The target is a bacterial ester cyclase.

Target sequence: MSVEEKNKKAVYRLNEAVNKGNFSIFPDMFAPNYVYHTNPEIKGVEGFQSLQTMMRNAFPDYHEKIEYIFAEGDMVAQFYLLTGTFKGALAGTSPTGKHLSFPVVVLSRFENGKQVEAWNYSDSLTMTQQLGIGSQG

Starting binder sequence: MFKFFKKKSKKSKKLLKKLDKLLDKYEKIADDAKKGGFNEEDVIKVNQELEDLYNEFEKNSDDDFSEALAAIALALFFLRALIPAD

Predicted complex (target, then binder):
């Protein structure tokens, strides 16, 4: 099995764990010095797990459906559709009951079968509008 | 509030309390925005205060602030959507 295939399988395994809310495998999936390049950055498996915990608290039906996935060398790019219903507080914002459905691109770099860093690209305006947090009209 | 207050230093509890107040300000901005009445200067100020507080948490590595840092990152993600990037 190529390194690309192994890394794509690791992404699918993480996706399944995230969708089930099963965080017990996360320490095996990430390097100790992992960085998630949000703005500002989230560091380590503890940071990633905290972010996922907050999202699942806000969206009990939180789900990431992988639509496209590509790998080359030590990089995996995934395009997924993020869905959920805003039923719990999120970063101090009260829930609106609105449905979230929007695309996210994550680029992940691997070393020795573990993620060492990732980048997230998504449209914050679209997400904010769908959730009813910002100006909508 | 956050359960991590239970085992934090006095300095850490002060930072977490400051975060809680900033998140309250953020929520009010979001509510005002729904009504079409948010103040751009308030958004810019709260955005800057959250960025500064993130850096304060980063400097205080003695305690685990992963939840606080995640909350700040999410709040900033939504606040930045209110400010046009022209």
């Amino acid at each position: 099995m190529s390194v690309e295939e192994k890394n794509k399988k690791a992404v699918y395994r993480l996706n399944e764990a995230v969708n089930k809310g099963n965080f017990s495998i996360f320490p095996d999936m990430f390097a100790p010095n992992y960085v998630y390049h949000t703005n500002p950055e989230i560091k380590g498996v503890e940071g990633f797990q905290s972010l996922q915990t907050m999202m699942r608290n806000a969206f009990p039906d939180y789900h990431e459906k992988i639509e496209y996935i590509f790998a080359e060398g030590d990089m995996v790019a995934q395009f997924y559709l993020l869905t959920g219903t805003f039923k719990g507080a999120l970063a101090g914002t009260s829930p609106t009951g609105k449905h979230l459905s929007f695309p996210v691109v994550v680029l992940s770099r691997f070393e020795n079968g573990k993620q060492v860093e990732a980048w997230n690209y998504s449209d914050s305006l679209t997400m904010t509008q769908q959730l009813g947090i910002g100006s909508q009209g | 509030m956050f359960k991590f207050f239970k085992k934090k230093s006095k300095k850490s509890k002060k930072l977490l309390k400051k975060l809680d107040k900033l998140l309250d300000k953020y929520e009010k901005i979001a509510d005002d925005a729904k009504k079409g009445g948010f103040n751009e200067e308030d958004v810019i100020k709260v955005n800057q205060e959250l960025e500064d507080l993130y850096n304060e948490f980063e400097k205080n590595s003695d305690d685990d602030f992963s939840e606080a840092l995640a909350a700040i990152a999410l709040a900033l993600f939504f606040l930045r959507a209110l400010i046009p990037a022209d």

All structures and effects on binding described here come from a predictive model, not from laboratory measurement.

What happens when the binder takes the mutations Ala30 to Ser, Tyr54 to Phe and Phe78 to Tyr? It is far less likely to bind, by the model, and the parent sequence, meaning the best design so far, stays. No reliable complex emerges. Phe78 lies among the target's Leu90, Met127, Leu131 and Ile133, where a hydroxyl may be unwelcome, while Phe54 cannot keep Tyr54's hydrogen bond to the backbone of target Glu41.

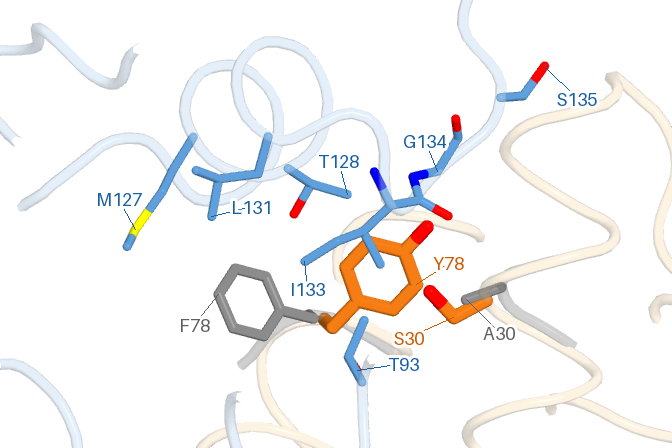
Phe78 to Tyr and Ala30 to Ser, overlaid on the parent pose near target Thr93, Met127 and Ile133, with old side chains gray, new ones orange and target residues blue. Only one of the repeated predictions is pictured each time, with dashes for its possible hydrogen bonds; the discussion ignores those that don't recur across predictions.

How does the binder fare with Ala33 to Val, Glu67 to Gln and Phe77 to Met? These mutations are expected to hurt. Val33 adds contact with target Ser135, and position 67 remains peripheral. In helix 3, Met77 keeps target Met127 but loses Ser124, so a flexible chain may fill this spot less well than a ring.

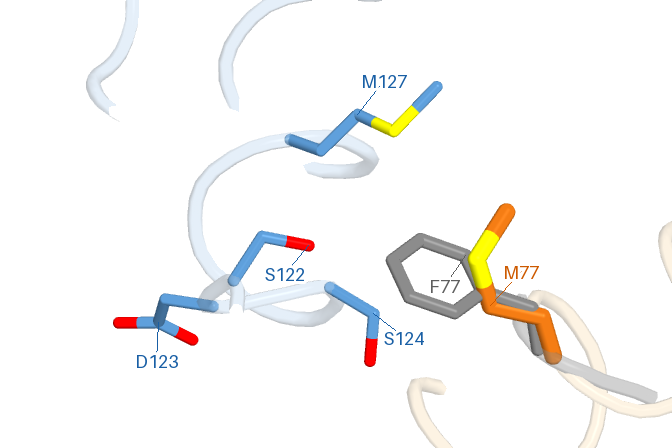
Phe77 to Met, beside target Ser122, Ser124 and Met127.

What comes of Ala70 to Gln, Phe78 to His and Ala81 to Pro? Binding becomes much less likely, by the model, which cannot place the binder with confidence. All sit on helix 3. Gln and His bring polar groups toward the target's Leu51 and Leu90, respectively, and proline may distort the helix.

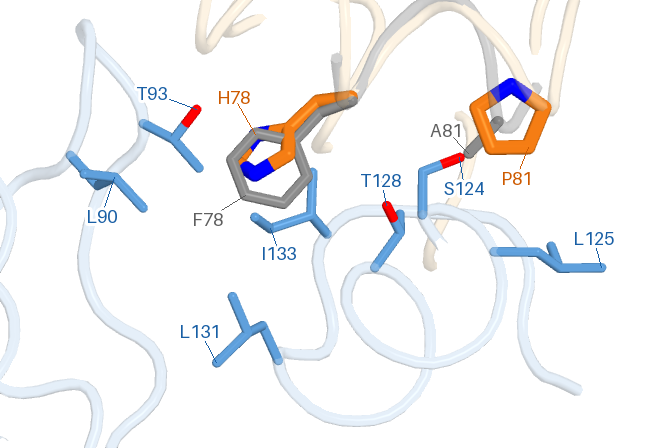
Phe78 to His and Ala81 to Pro, overlaid on the parent pose near target Leu90, Ser124 and Thr128.

And Glu58 to Asn with Ala81 to Met? This pair is expected to hurt. Asn58, in helix 2, gives up the salt bridge to target Lys43. Met81 meets target Ser124 and Thr128 just as alanine did, but the binder's Phe78 loses Thr128, perhaps because the longer chain crowds it.

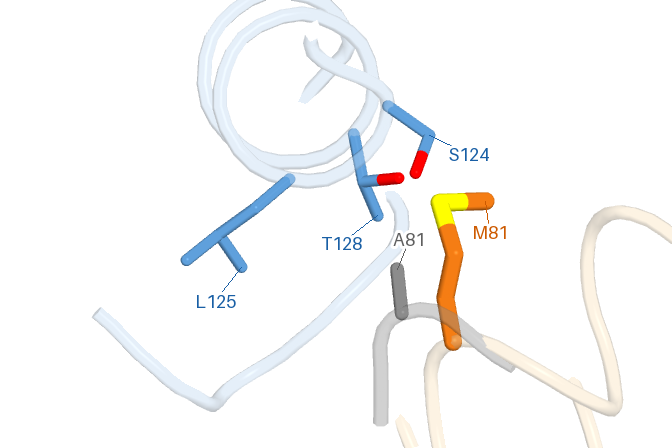
Ala81 to Met, with target Ser124, Leu125 and Thr128.

What do Tyr26 to His and Ala81 to Gly do? They make the binder more likely to bind, by the model, and give a new parent sequence. His26, in helix 1, keeps the hydrogen bond to target Thr93 and adds one to the backbone of Ala91. Gly81 hydrogen-bonds through its own backbone to target Ser124 and Thr128, suggesting that removing the methyl group lets helix 3 approach more closely.

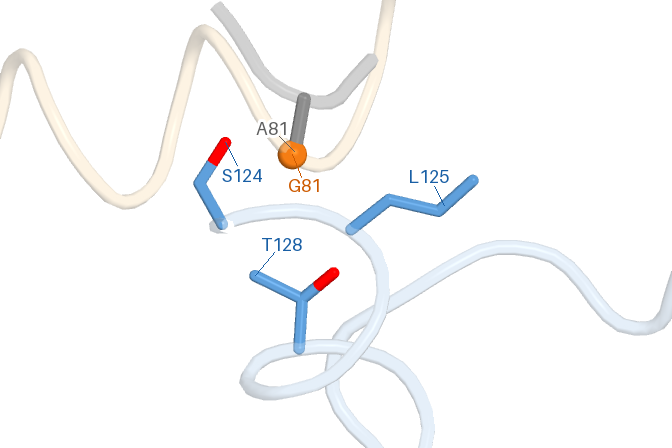
Ala81 to Gly, with target Ser124, Leu125 and Thr128.

What follows from Glu27 to Lys, Ala71 to Met and Ala73 to Asn? The combination is expected to help and is carried forward. Asn73 hydrogen-bonds to target Thr38 and the Pro40 backbone, an amide being a natural partner for this loop. Met71 reaches beyond target Met54 to Ala91. These gains may outweigh the hydrogen bond to target Ser94 lost at position 27.

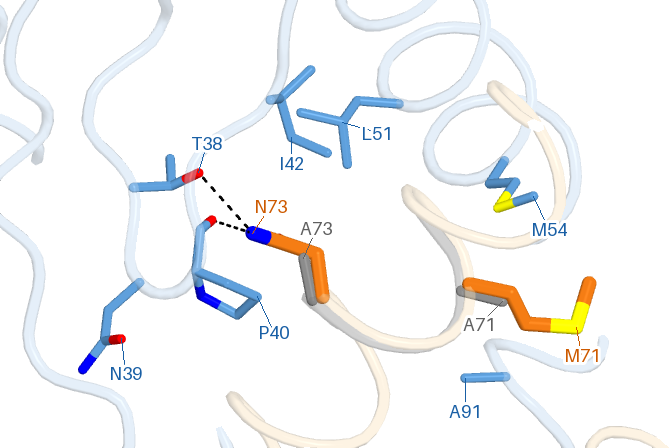
Ala73 to Asn and Ala71 to Met, among target Thr38, Pro40, Met54 and Ala91.

How about Asn73 to Leu, Leu74 to Phe and Phe77 to Lys? The model finds this variant far less likely to bind and offers no trustworthy arrangement. Leu73 cannot make the amide's hydrogen bonds, Phe74 adds bulk by target Leu51 and Met54, and Lys77 puts charge beside target Met127. Their separate costs are unknown.

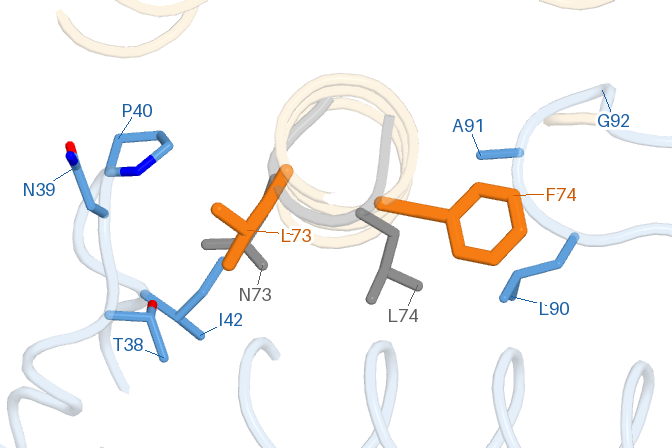
Leu74 to Phe and Asn73 to Leu, overlaid on the parent pose near target Thr38, Pro40 and Leu90.

What is the effect of Lys34 to Gln and Asn73 to Phe? The predicted chance of binding is about the same, so the parent sequence stays. Gln34 preserves the lysine's contacts. Phe73 trades hydrogen bonds for ring contact along target Thr38, Asn39 and Pro40, while the binder's Lys27 gains a hydrogen bond to target Ser94. Hydrogen bonding at position 73 therefore seems replaceable.

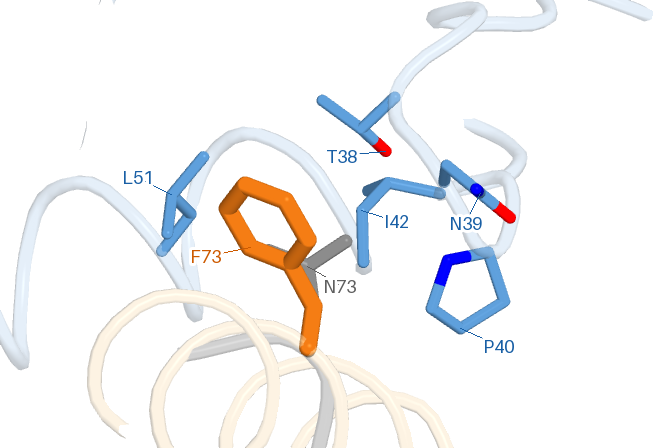
Asn73 to Phe, with target Thr38, Asn39, Pro40 and Leu51.

Where do Phe77 to Thr, Phe78 to Leu and Arg80 to Leu lead? They are expected to hurt badly. The smaller side chains cover less of the target: Thr77 loses Ser124, and Leu78 loses Leu131 and Ile133. Leu80 drops the hydrogen bond to the target's Asn39 backbone, and the binder's Gly81 loses its backbone bonds too.

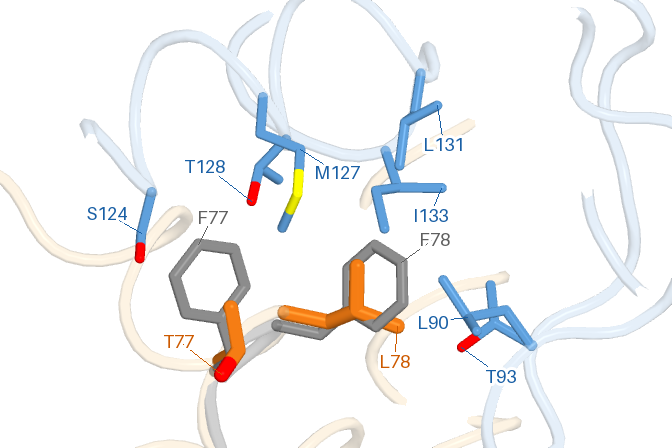
Phe78 to Leu and Phe77 to Thr, near target Leu90, Met127 and Ile133.

What does the model make of Val43 to Ala with Phe78 to Ile? It judges this binder more likely to bind, and both mutations enter the parent sequence. The contacts do not explain why. Binder position 43 has no lasting contact with the target either way, and Ile78 retains only Leu90 from the patch that phenylalanine covered.

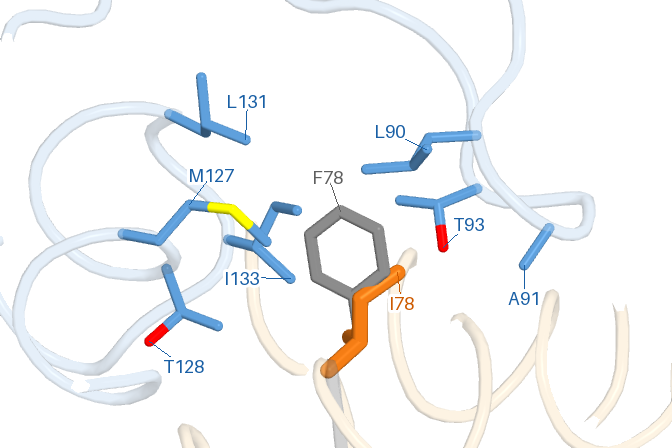
Phe78 to Ile, with target Leu90, Thr128, Leu131 and Ile133.

What about Gln48 to Lys and Arg80 to Glu? Little change in binding is expected, and neither is kept. Position 48 stays clear of the target. Glu80 leaves target Asn39 and rests against Ser124, which suggests that the arginine's hydrogen bond is dispensable.

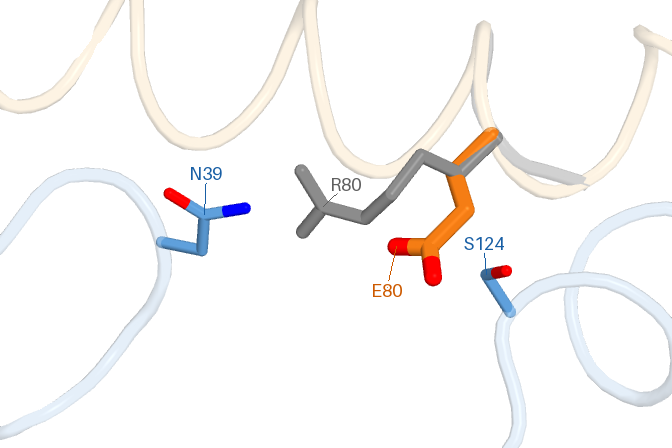
Arg80 to Glu, with target Asn39 and Ser124.

How do Ala33 to Leu and Asn73 to Asp turn out? By the model, the binder is less likely to bind. Leu33 shifts from target Ile133 to Gly134. Asp73 still bonds to target Thr38 but loses Leu51 and the bond to the Pro40 backbone. A carboxylate cannot donate a hydrogen to a backbone carbonyl, and its charge may be costly beside target Ile42.

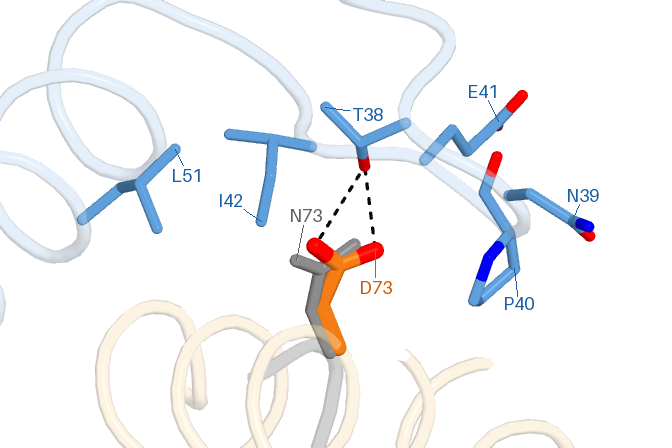
Asn73 to Asp, among target Thr38, Pro40, Ile42 and Leu51.

What if Leu74 to Val is paired with Gly81 to His? A large drop in the likelihood of binding is predicted. Val74 loses target Leu51 and touches Leu90 and Ala91 instead. His81 bonds to target Ser124, but its ring fills the space where the glycine backbone came close, possibly displacing the helix.

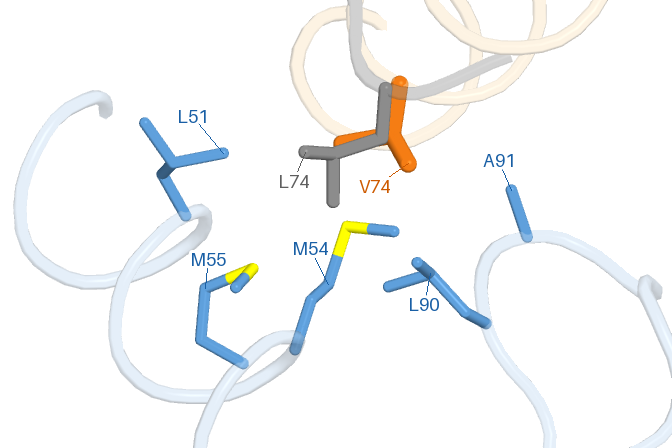
Leu74 to Val, with target Leu51, Met54, Leu90 and Ala91.

What results from Asn73 to Asp, Ala75 to Glu and Leu76 to Trp? This trial is expected to hurt severely, and the model settles on no dependable complex. It adds negative charge to the binding helix and a large ring where leucine met target Pro40. Either could interfere.

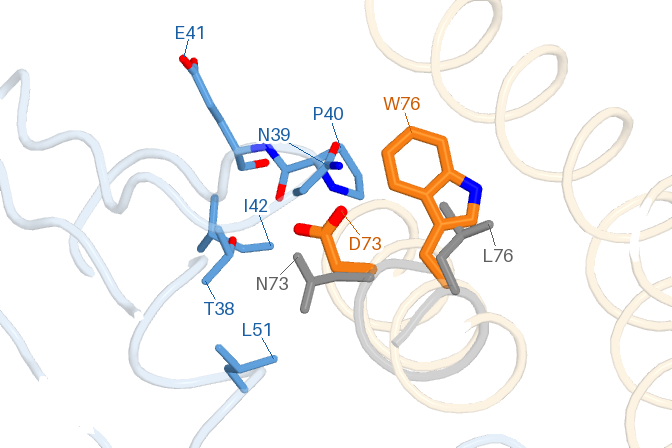
Asn73 to Asp and Leu76 to Trp, overlaid on the parent pose near target Thr38, Asn39 and Pro40.

How does the model respond to Ala70 to Leu and Leu76 to Ala? It rates the binder much less likely to bind. Leu70 additionally reaches target Ile42, but the binder's Ser66 and Leu74 lose target Glu46 and Leu51, as though the extra bulk wedged the helices apart. Ala76 only grazes target Pro40.

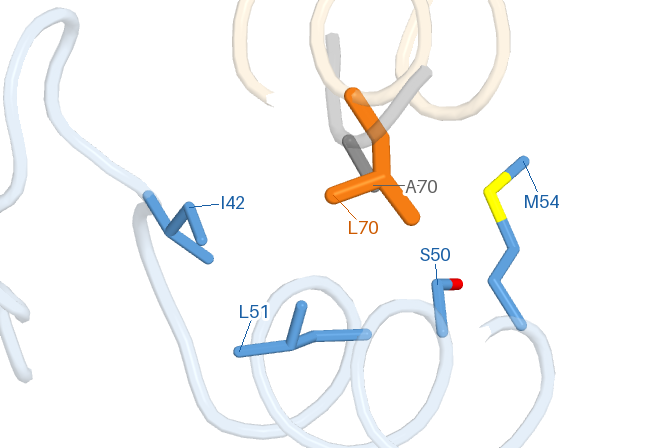
Ala70 to Leu, among target Ile42, Ser50, Leu51 and Met54.

And Leu74 to Tyr with Phe77 to Ile? These mutations are expected to hurt. Tyr74 bonds to the target's Leu51 backbone and reaches Met55 and Leu90, but Ile77 hardly meets Ser124 or Met127. The binder's His26 and Gly81 also lose hydrogen bonds, so a local gain may come at the expense of the wider fit.

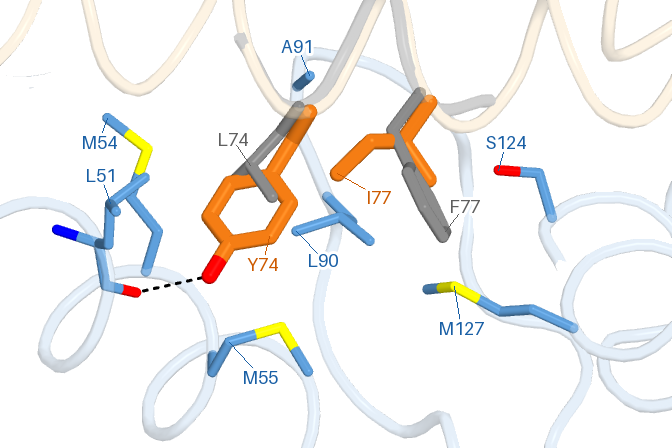
Leu74 to Tyr and Phe77 to Ile, near target Leu51, Met55, Ser124 and Met127.

What happens with Lys34 to Val, Asn73 to Arg and Ile78 to Trp? Binding is far less likely, by the model. Val34 exchanges a bond to the target's Ser94 backbone for contact with Ile133. Arg73 loses target Leu51 and the Pro40 backbone bond, while Trp78 spreads from target Phe86 to Ile133. That broad contact does not rescue the design, and the larger side chains may strain the fit.

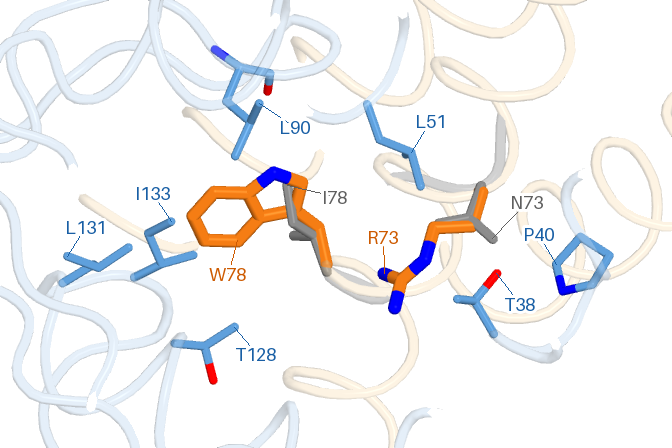
Ile78 to Trp and Asn73 to Arg, near target Thr38, Pro40, Leu90 and Ile133.

What do Leu23 to Ile, Lys34 to Ile and Lys59 to Ala bring? They are expected to help and join the parent sequence. Ile34 lies against target Thr96 and Ile133, a plausible setting for a branched nonpolar chain. The binder's Asp31 and Ala33 gain hydrogen bonds to target Ser94 and Gly134, though these also appeared in the previous trial and cannot alone explain the result. Positions 23 and 59 have little or no target contact.

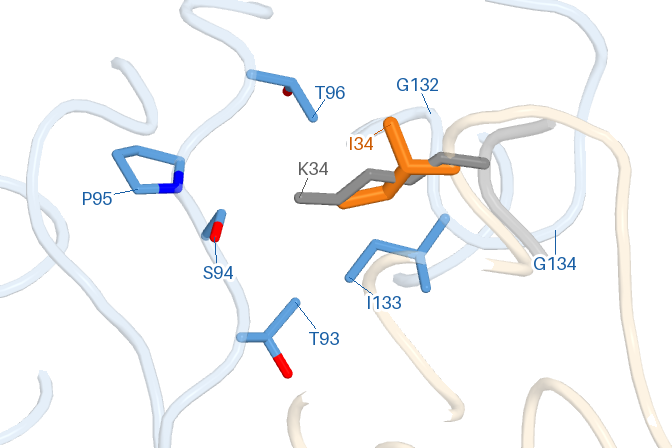
Lys34 to Ile, with target Ser94, Thr96, Ile133 and Gly134.

How do Leu76 to Phe and Ile78 to Leu compare? They leave the binder much less likely to bind, by the model. Phe76 still meets target Pro40, but Leu78 loses Ile133, and the binder's Ala33 loses its bond to target Gly134. Side-chain shape seems to matter here even when nonpolar character is preserved.

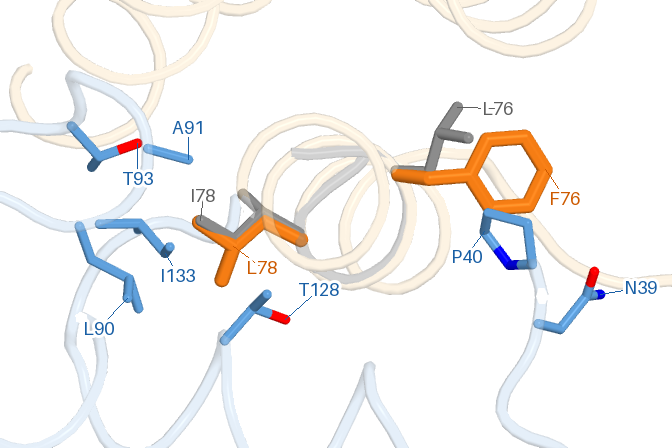
Ile78 to Leu and Leu76 to Phe, near target Pro40, Leu90 and Ile133.

The best design carries Leu23 to Ile, Tyr26 to His, Glu27 to Lys, Lys34 to Ile, Val43 to Ala, Lys59 to Ala, Ala71 to Met, Ala73 to Asn, Phe78 to Ile and Ala81 to Gly. The model is confident in its interface and finds it far more likely to bind than the start.

Final binder sequence: MFKFFKKKSKKSKKLLKKLDKLIDKHKKIADDAIKGGFNEEDAIKVNQELEDLYNEFEANSDDDFSEALAMINLALFILRGLIPAD

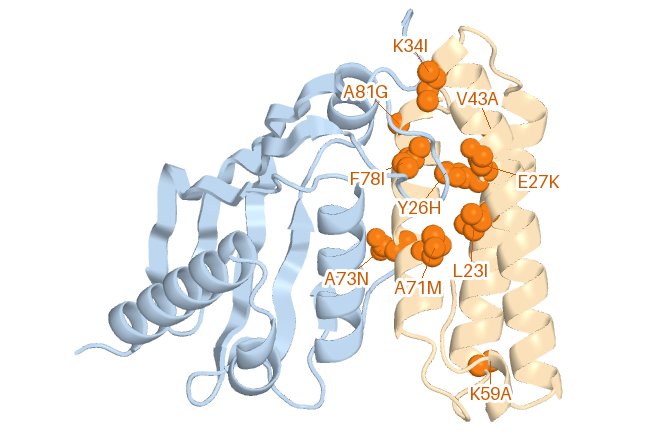
The final complex, with the target pale blue, the binder pale orange and side chains that differ from the start as orange spheres.

So what does this target want from a binder? Mutations were tested in groups, so single preferences are inferences. The predictions favor a closely fitted helix 3, with small Ala70 and nonpolar Met71 and Leu74 against the target's Leu51 and Met54 surface. They favor Leu76 by target Pro40, aromatic Phe77 by Met127, Ile78 by Leu90, and Gly81 where the backbone approaches Ser124 and Thr128. Position 73 suits Asn, with Phe apparently tolerated.

Around this core, the favored helix 1 offers the target's loops hydrogen bonds from His26, Lys27 and Asp31, plus nonpolar contact from Ile34. Helix 2 retains Tyr54 and Glu58 for target Glu41 and Lys43. The predictions discourage bulk at binder positions 70 and 81, charge at 73, polar rings or tryptophan at 78, and replacing Leu74, Leu76 or Phe77. Added contacts alone are a poor guide when the fit suffers elsewhere.